# Fitting a minibinder to a transcriptional repressor

The site on this transcriptional repressor posed a problem of mixed chemistry. Across its helices, strands and loops, aliphatic and aromatic side chains lay beside acidic and basic ones. A binder had to cover the greasy parts without leaving polar groups cut off from water and short of partners.

Target sequence: MKNRMTNQRIKILDYLRTTKKHPSAEMVFSEVKKQLPAITLATVYRNLNLLAEKGDILRLEVNGEYRFDADTKLHQHCVCKKCGKVIDLFENRIKIPLNKIKIKDFEPESASVKIFGICKKCKGGKNVKAA

Starting sequence of the 94-residue helical minibinder: MIEELFEELKRFLDENPEELEKIASEQGMTLEEIKEFVERAEEYYREHREEIRKFPSARGQLLRAAIDMALEDPKNEAALRVILKVARLIARRQ

Predicted complex (target, then binder):
Amino acid sequence: MKNRMTNQRIKILDYLRTTKKHPSAEMVFSEVKKQLPAITLATVYRNLNLLAEKGDILRLEVNGEYRFDADTKLHQHCVCKKCGKVIDLFENRIKIPLNKIKIKDFEPESASVKIFGICKKCKGGKNVKAA
Amino acid sequence: MIEELFEELKRFLDENPEELEKIASEQGMTLEEIKEFVERAEEYYREHREEIRKFPSARGQLLRAAIDMALEDPKNEAALRVILKVARLIARRQ
């Protein structure tokens, strides 16, 4: 019953539930290492992948790296193409009509939407300095 | 294709020795040790293709191989950190 990976996983999940960010595994590692000095990046990655596979967290691909989100309620993500910021869209206005998907020998169960754009900060102020 | 990514990694390591020596030394490694790790990761991929190819991208597959090697042998943890930084550098240049 005593499993070091279970305790490490709990600390990782605790951080994910308190942060408002969508951290990369490296960001999670940096924070959790403060409490668990012996933890390795490989162990953090393994626990993040296990949590995502179980449905306890979401795993997103953003600009070629994985980001993690403890909020598993049905919602959508907006990704800034310039800075990589991930913004939660709580109002699920984009409906995917699964019953209209007619594929032989396949029954759709779920779908998700990832929306790409440029965040207000990158468009309104910081974009002027990008050149 | 992960094979193309391994070739791109090897080319990047050869073309950027000073930058990579800095990154490697931050993790207590030499550039030669990183080059050797990339060769071992390529071999590891060939030996574990079924499990690693479940990841949908070449970058994800490389990372899976490096993570597995670091879990099997703690000496590979530093190499994993270097490879992650190098992969980000390669992505920025595209």
């Amino acid at each position: 019953m005593k499993n070091r990976m279970t305790n490490q996983r709990i600390k990782i999940l605790d951080y994910l539930r308190t942060t408002k960010k969508h951290p990369s595994a490296e960001m999670v590692f940096s924070e959790v290492k403060k409490q668990l000095p012996a933890i390795t990046l490989a162990t953090v990655y393994r626990n993040l992948n296990l949590l995502a596979e179980k449905g306890d967290i979401l795993r997103l691909e953003v600009n070629g790296e994985y980001r993690f989100d403890a909020d598993t309620k049905l919602h959508q993500h907006c990704v800034c193409k310039k800075c990589g910021k991930v913004i939660d869209l709580f109002e699920n206005r984009i409906k995917i009509p699964l019953n209209k998907i007619k594929i032989k020998d396949f029954e759709p169960e779920s779908a998700s939407v990832k929306i790409f754009g440029i965040c207000k900060k990158c468009k309104g102020g910081k974009n002027v300095k990008a050149a | 294709m992960i094979e193309e990514l391994f070739e791109e990694l090897k080319r990047f390591l050869d073309e950027n020795p000073e930058e990579l020596e800095k990154i490697a030394s931050e993790q207590g490694m030499t550039l030669e040790e990183i080059k050797e790790f990339v060769e071992r990761a390529e071999e590891y991929y060939r030996e574990h293709r079924e499990e690693i190819r479940k990841f949908p991208s070449a970058r994800g597959q490389l990372l899976r191989a490096a993570i597995d090697m670091a879990l099997e042998d703690p000496k590979n943890e530093a190499a994993l950190r270097v490879i992650l930084k190098v992969a980000r550098l390669i992505a920025r240049r595209q």

All structures and binding outcomes here were computed, and none was tested by experiment. Each design was made from the template, meaning the best design up to that point.

## R59F

The binder's Arg59, in helix 4, only grazed the target's Gly64. Replacing it with phenylalanine gave a better predicted binder, which became the template.

Phe59 lay against the target's Glu61, Gly64, Glu65 and Tyr66. The binder also gained a hydrogen bond from Ser57 to target Glu61, and a contact from Ala91 to target Asn63. A flat ring probably covered this stretch of strand and loop better than a flexible, charged chain.

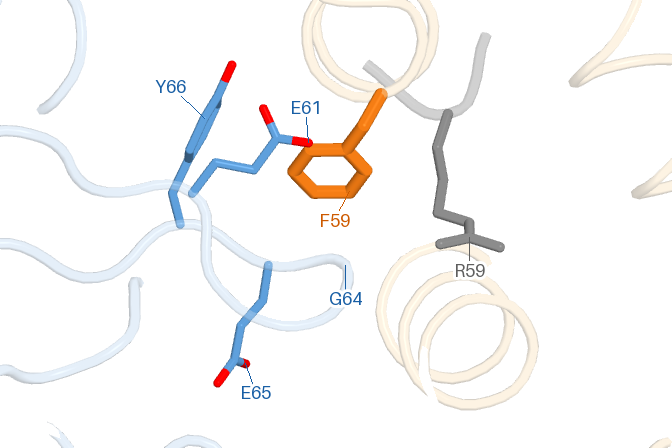
R59F beside target Glu61, Gly64, Glu65 and Tyr66, with the old side chain gray, the new one orange and target residues blue. Throughout, dashed lines are the polar contacts of just the one model drawn; a bond that most other predictions lack is treated as absent in the text.

## L84P

Leu84, in binder helix 5, rested against the target's Glu26, Leu41 and Tyr45. By the model's reckoning, the L84P variant was a stronger binder than the template, and it was carried forward.

Pro84 only brushed target Tyr45 and Gly64, while binder Leu80 now reached Tyr45. Binder Arg88 took over from Ala91 against target Asn63, but lost its salt bridge to Glu26 and its packing against Glu65. These contacts did not readily explain the gain. Proline usually strains a helix, though here it may have let the helix settle differently.

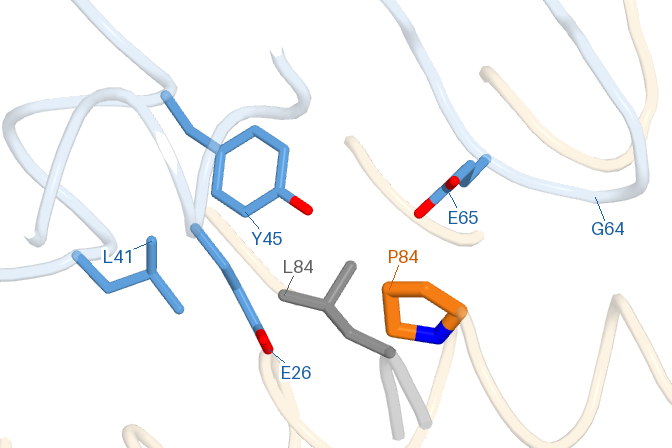
L84P with target Glu26, Leu41, Tyr45, Gly64 and Glu65.

## R81V and P84R

In binder helix 5, Arg81 touched target Glu26, and Pro84 lightly met target Tyr45 and Gly64. With valine and arginine in their respective places, the binder lost much of its predicted affinity.

Val81 contacted target Leu41, and Arg84 formed salt bridges to target Glu26 and Glu65 and a hydrogen bond to Tyr45. However, the binder's Phe55, Phe59 and Leu80 lost contact with the target's Asn49, Glu61 and Tyr45, respectively. The new polar bonds may have come at the expense of packing, although neither replacement could be blamed alone. The template was kept.

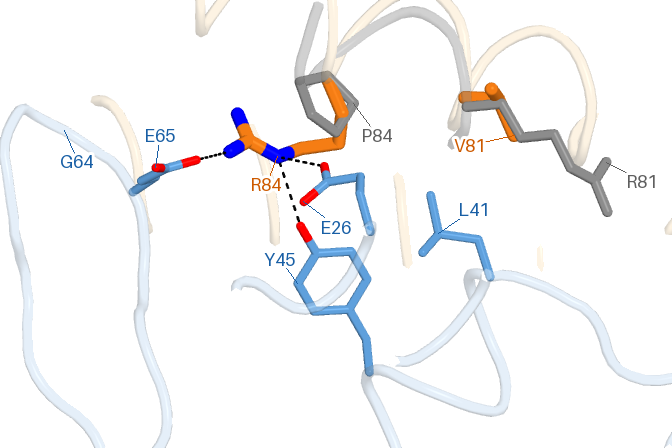
P84R and R81V with target Glu26, Leu41, Tyr45 and Glu65, the old binder laid onto the new pose.

## L80Y

Leu80, in binder helix 5, nestled among the target's Leu41, Ala42 and Tyr45. Tyrosine in its place made a far worse predicted binder and was dropped.

The variant could not be placed reliably on the target. Presumably the hydrophobic patch that held leucine had no room for a larger ring with a polar tip.

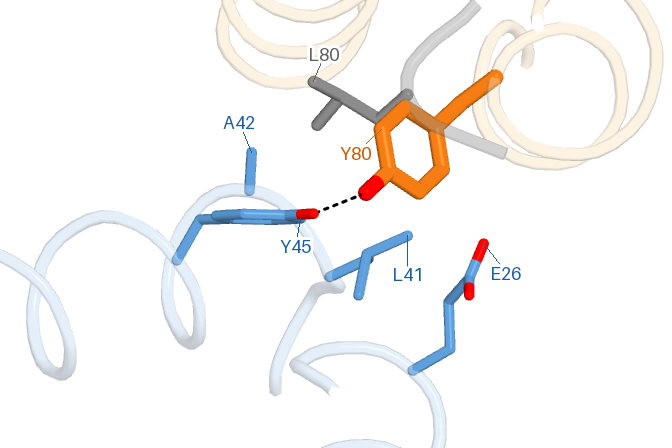
L80Y with target Glu26, Leu41, Ala42 and Tyr45.

## L71D and P84Y

Binder Leu71, in helix 4, leaned on target Ala42 and Arg46, while Pro84 skimmed target Tyr45 and Gly64. The model judged the design with Asp71 and Tyr84 much weaker than the template, which stayed.

No trustworthy bound arrangement emerged. Aspartate may have put charge into a hydrophobic contact, or tyrosine may have crowded the interface, but their effects could not be separated.

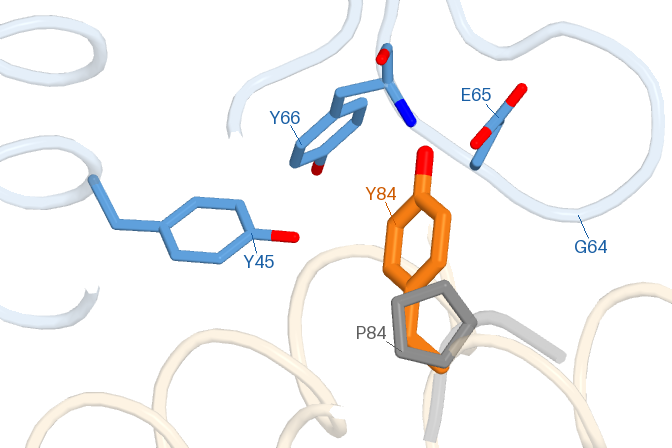
P84Y with target Tyr45, Gly64, Glu65 and Tyr66, the variant laid onto the earlier design's pose.

## F55L

Phe55, in a binder loop, lay against the target's Asn49 and Arg59. The F55L variant roughly kept its predicted affinity and did not displace the template.

Leu55 made only glancing contact with target Arg59, suggesting that the ring's packing had contributed little.

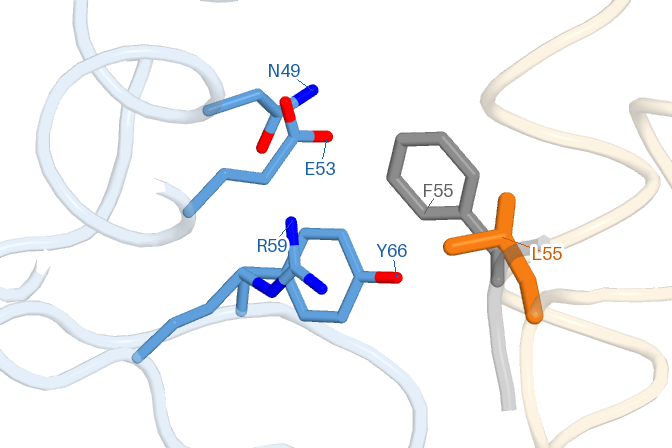
F55L with target Asn49, Glu53, Arg59 and Tyr66.

## E77I

Glu77, in binder helix 5, touched target Leu41 and hydrogen-bonded to the backbone of Leu41 and Ala42. Isoleucine here produced a far worse binder in the prediction and was discarded.

The model was unsure where this variant would sit. A carboxylate can accept hydrogen bonds from exposed backbone amides at the start of a helix, and isoleucine cannot, so the replacement probably removed an anchor.

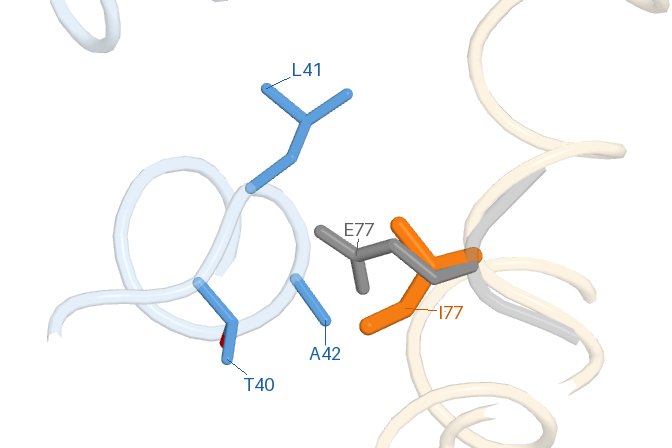
E77I with target Thr40, Leu41 and Ala42, the variant laid onto the earlier design's pose.

## A87L

Ala87, in binder helix 5, sat against target Gly64. The A87L variant was computed to bind more strongly than the template and took its place.

Leu87 itself hardly reached Gly64. Elsewhere, binder Arg88 left target Asn63 and regained its salt bridge to Glu26, while binder Arg81 met target Phe29 and came near the like charge of Lys33. The benefit may therefore have been indirect, through a shift in how the helix sat.

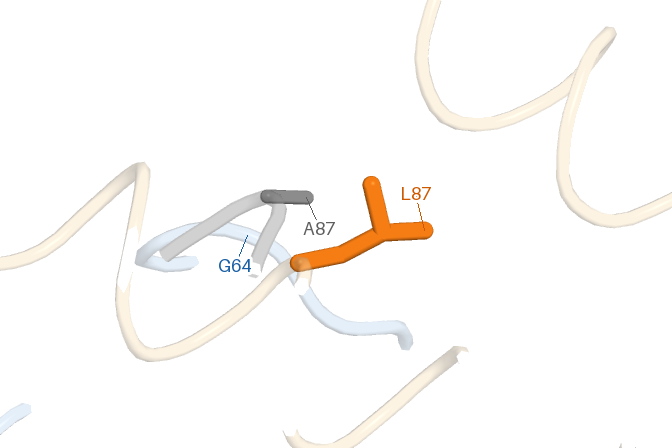
A87L with target Gly64.

## R88Y

Arg88, in binder helix 5, lay along target Glu65 and formed salt bridges with it and Glu26. The R88Y variant lost predicted affinity, so arginine stayed.

Tyr88 still contacted Glu65 but could form no salt bridge. This acidic patch apparently rewarded positive charge beyond packing alone.

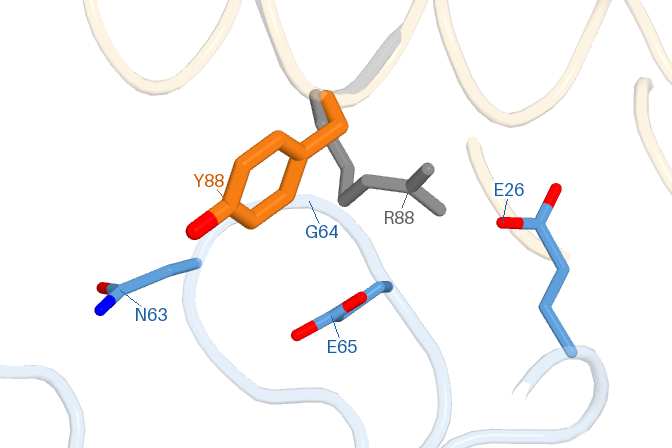
R88Y with target Glu26, Asn63, Gly64 and Glu65.

## L63I

Leu63, in binder helix 4, pressed against the target's Tyr45 and Tyr66. Its isomer isoleucine gave a worse predicted binder and was not kept.

Ile63 scarcely met either tyrosine. Branching closer to the backbone probably put its bulk in a less useful place, despite similar hydrophobicity.

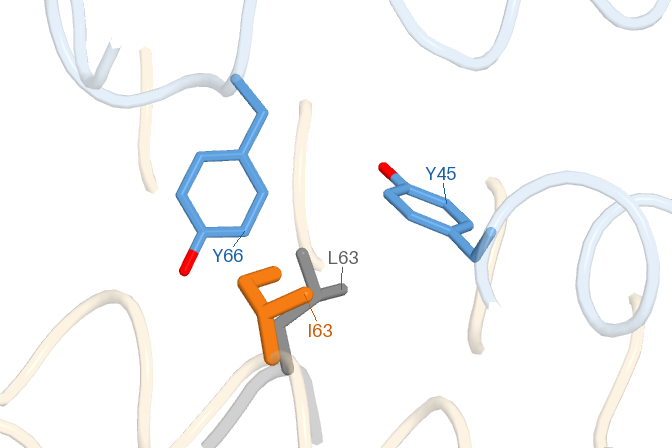
L63I with target Tyr45 and Tyr66.

## S57T and L80W

The binder's loop residue Ser57 hydrogen-bonded to target Glu61, and its Leu80 contacted target Leu41, Ala42 and Tyr45. In the model, the design with Thr57 and Trp80 bound far more weakly than the template and was set aside.

Its position on the target was uncertain. Crowding by tryptophan would fit the earlier result with tyrosine, although a contribution from threonine could not be excluded.

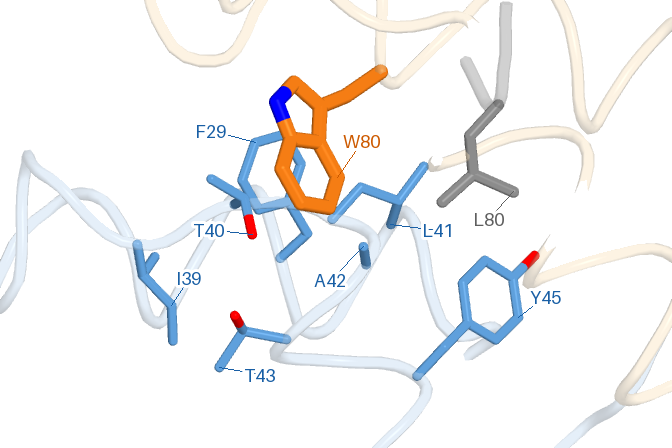
L80W with target Phe29, Leu41, Ala42, Tyr45 and their neighbors, the variant laid onto the earlier design's pose.

## F37A and R53E

Neither Phe37 nor Arg53, both in binder helix 3, made lasting contact with the target. Replacing them with alanine and glutamate, respectively, lowered predicted affinity, and the template stood.

The new residues also stayed clear of the target, and binder Arg81 was no longer near target Lys33. The contacts did not explain the loss, which may have arisen within the binder's own fold.

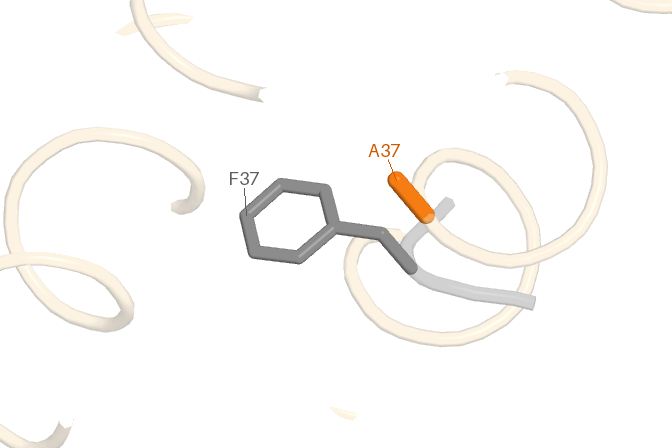
F37A, with no target residue close enough to be drawn.

## F55E and R81Q

Binder Phe55 rested on target Arg59, while binder Arg81 touched target Phe29 close to the positive Lys33. Glutamate at 55 and glutamine at 81 together made a better predicted binder, which became the template.

Glu55 formed a salt bridge with target Arg59. Gln81 contacted target Phe29 and Leu41 without bringing a charge near Lys33, and binder Pro84 settled against target Tyr45. Added attraction and relieved repulsion were both plausible causes, but neither replacement was tried alone.

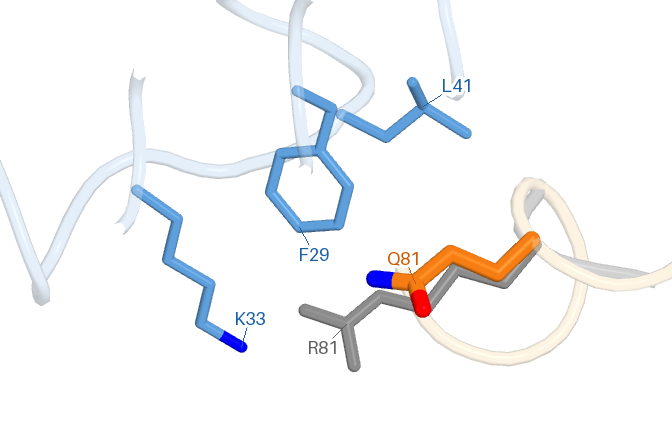
R81Q with target Phe29, Lys33 and Leu41.

## E77I on the updated template

Binder Glu77 now touched target Thr40 as well as Leu41, and still hydrogen-bonded to the backbone of Leu41 and Ala42. The model rated the E77I variant far weaker than the template, so glutamate remained.

Ile77 retained only the Thr40 contact. The binder's Gln81 also parted from target Phe29, and its Pro84 from target Tyr45, suggesting that the backbone hydrogen bonds helped seat the whole helix.

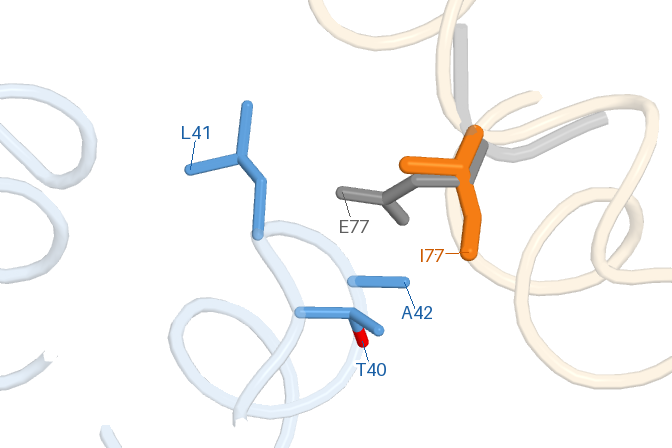
E77I with target Thr40, Leu41 and Ala42.

## L87E

Leu87, in binder helix 5, made only faint contact with target Gly64. The L87E variant lost computed affinity and was not carried forward.

Glu87 touched Gly64 just as faintly, and binder Pro84 lost its packing against target Tyr45. An acid may have been unwelcome near this acidic part of the target, though no direct repulsion was evident.

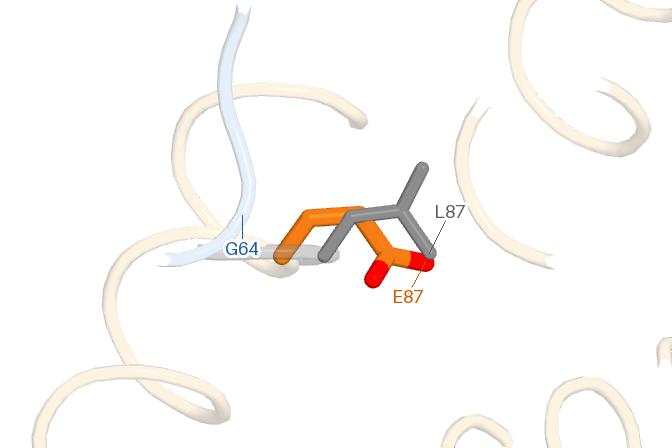
L87E with target Gly64.

## F59R

Phe59, in binder helix 4, covered the target's Glu61, Gly64, Glu65 and Tyr66. Returning it to arginine gave a worse predicted binder, leaving the template unchanged.

The arginine contacted only Gly64. Packing was also lost between binder Pro84 and target Tyr45, and between binder Arg88 and target Glu65. The ring's broad coverage seemed to matter on this template too.

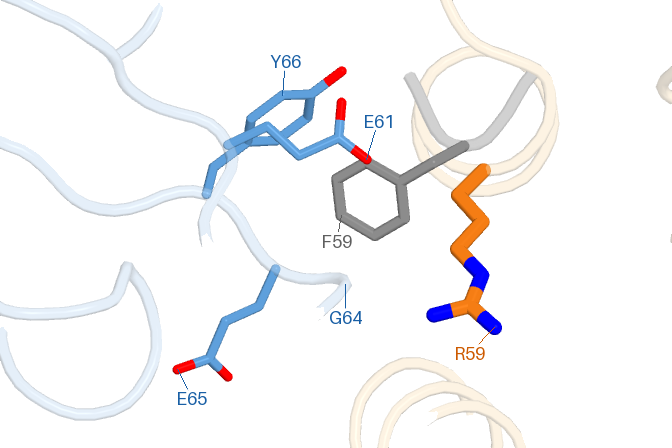
F59R with target Glu61, Gly64, Glu65 and Tyr66.

## F59K

Lysine was also tried in place of binder Phe59, which spanned target Glu61, Gly64, Glu65 and Tyr66. By the model's estimate, this variant bound more weakly than the template, and phenylalanine was retained.

Lys59 merely grazed target Glu61 and Gly64, and binder Arg88 lost its packing against target Glu65. Despite the nearby glutamates, positive charge appeared to be a poor substitute for aromatic surface.

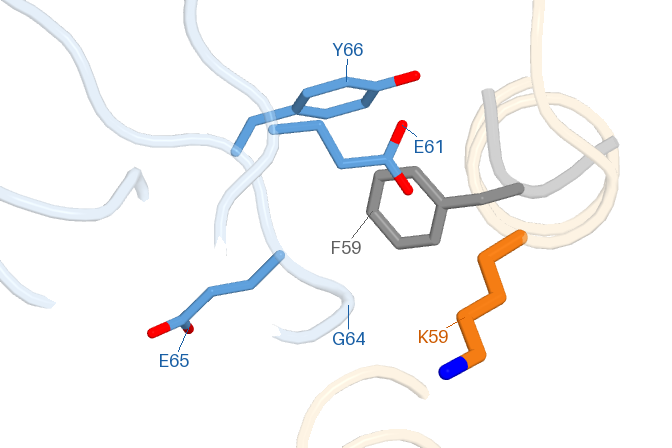
F59K with target Glu61, Gly64, Glu65 and Tyr66.

## The resulting design

The best design carried F55E, R59F, R81Q, L84P and A87L. It was predicted to bind far better than the start, and its interface was modelled with confidence.

Final sequence: MIEELFEELKRFLDENPEELEKIASEQGMTLEEIKEFVERAEEYYREHREEIRKEPSAFGQLLRAAIDMALEDPKNEAALQVIPKVLRLIARRQ

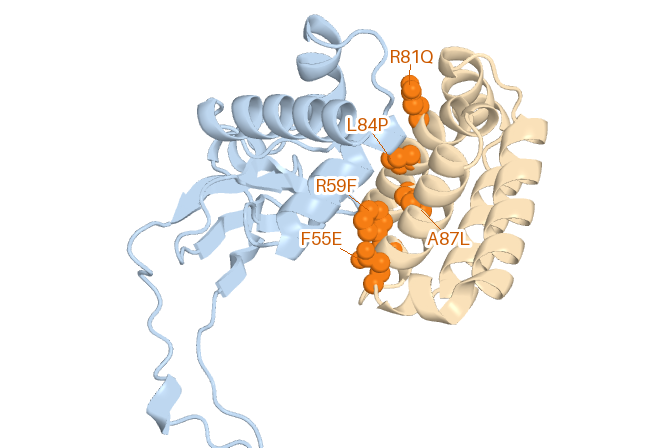
The whole final complex, with the target pale blue, the binder pale orange and the side chains that differ from the start as orange spheres.

## What this target wants from a binder

The predictions favored a closely fitted hydrophobic face. On the binder, this meant an aromatic ring at 59 against the target's Glu61 and Gly64 to Tyr66, leucine at 63 against Tyr45 and Tyr66, and leucine at 80 against Leu41, Ala42 and Tyr45. Binder Ile67 and Leu71 extended that face, though neither was varied alone. Proline at 84 and leucine at 87 were also favored, for less clear reasons.

Among the binder's polar residues, the predictions favored glutamate at 77 to hold the target's Leu41 and Ala42 backbone, and arginine at 88 to pair with target Glu26 and Glu65. An acid at 55, facing target Arg59, and neutral glutamine at 81, beside target Phe29, were favored as a pair.

The replacements to avoid, according to the model, were large aromatics at binder position 80 and loss of the hydrogen-bonding side chain at 77. Less severe predicted losses followed basic residues at 59, isoleucine at 63, glutamate at 87 and tyrosine at 88. New salt bridges were no guarantee of a better prediction when packing was lost elsewhere.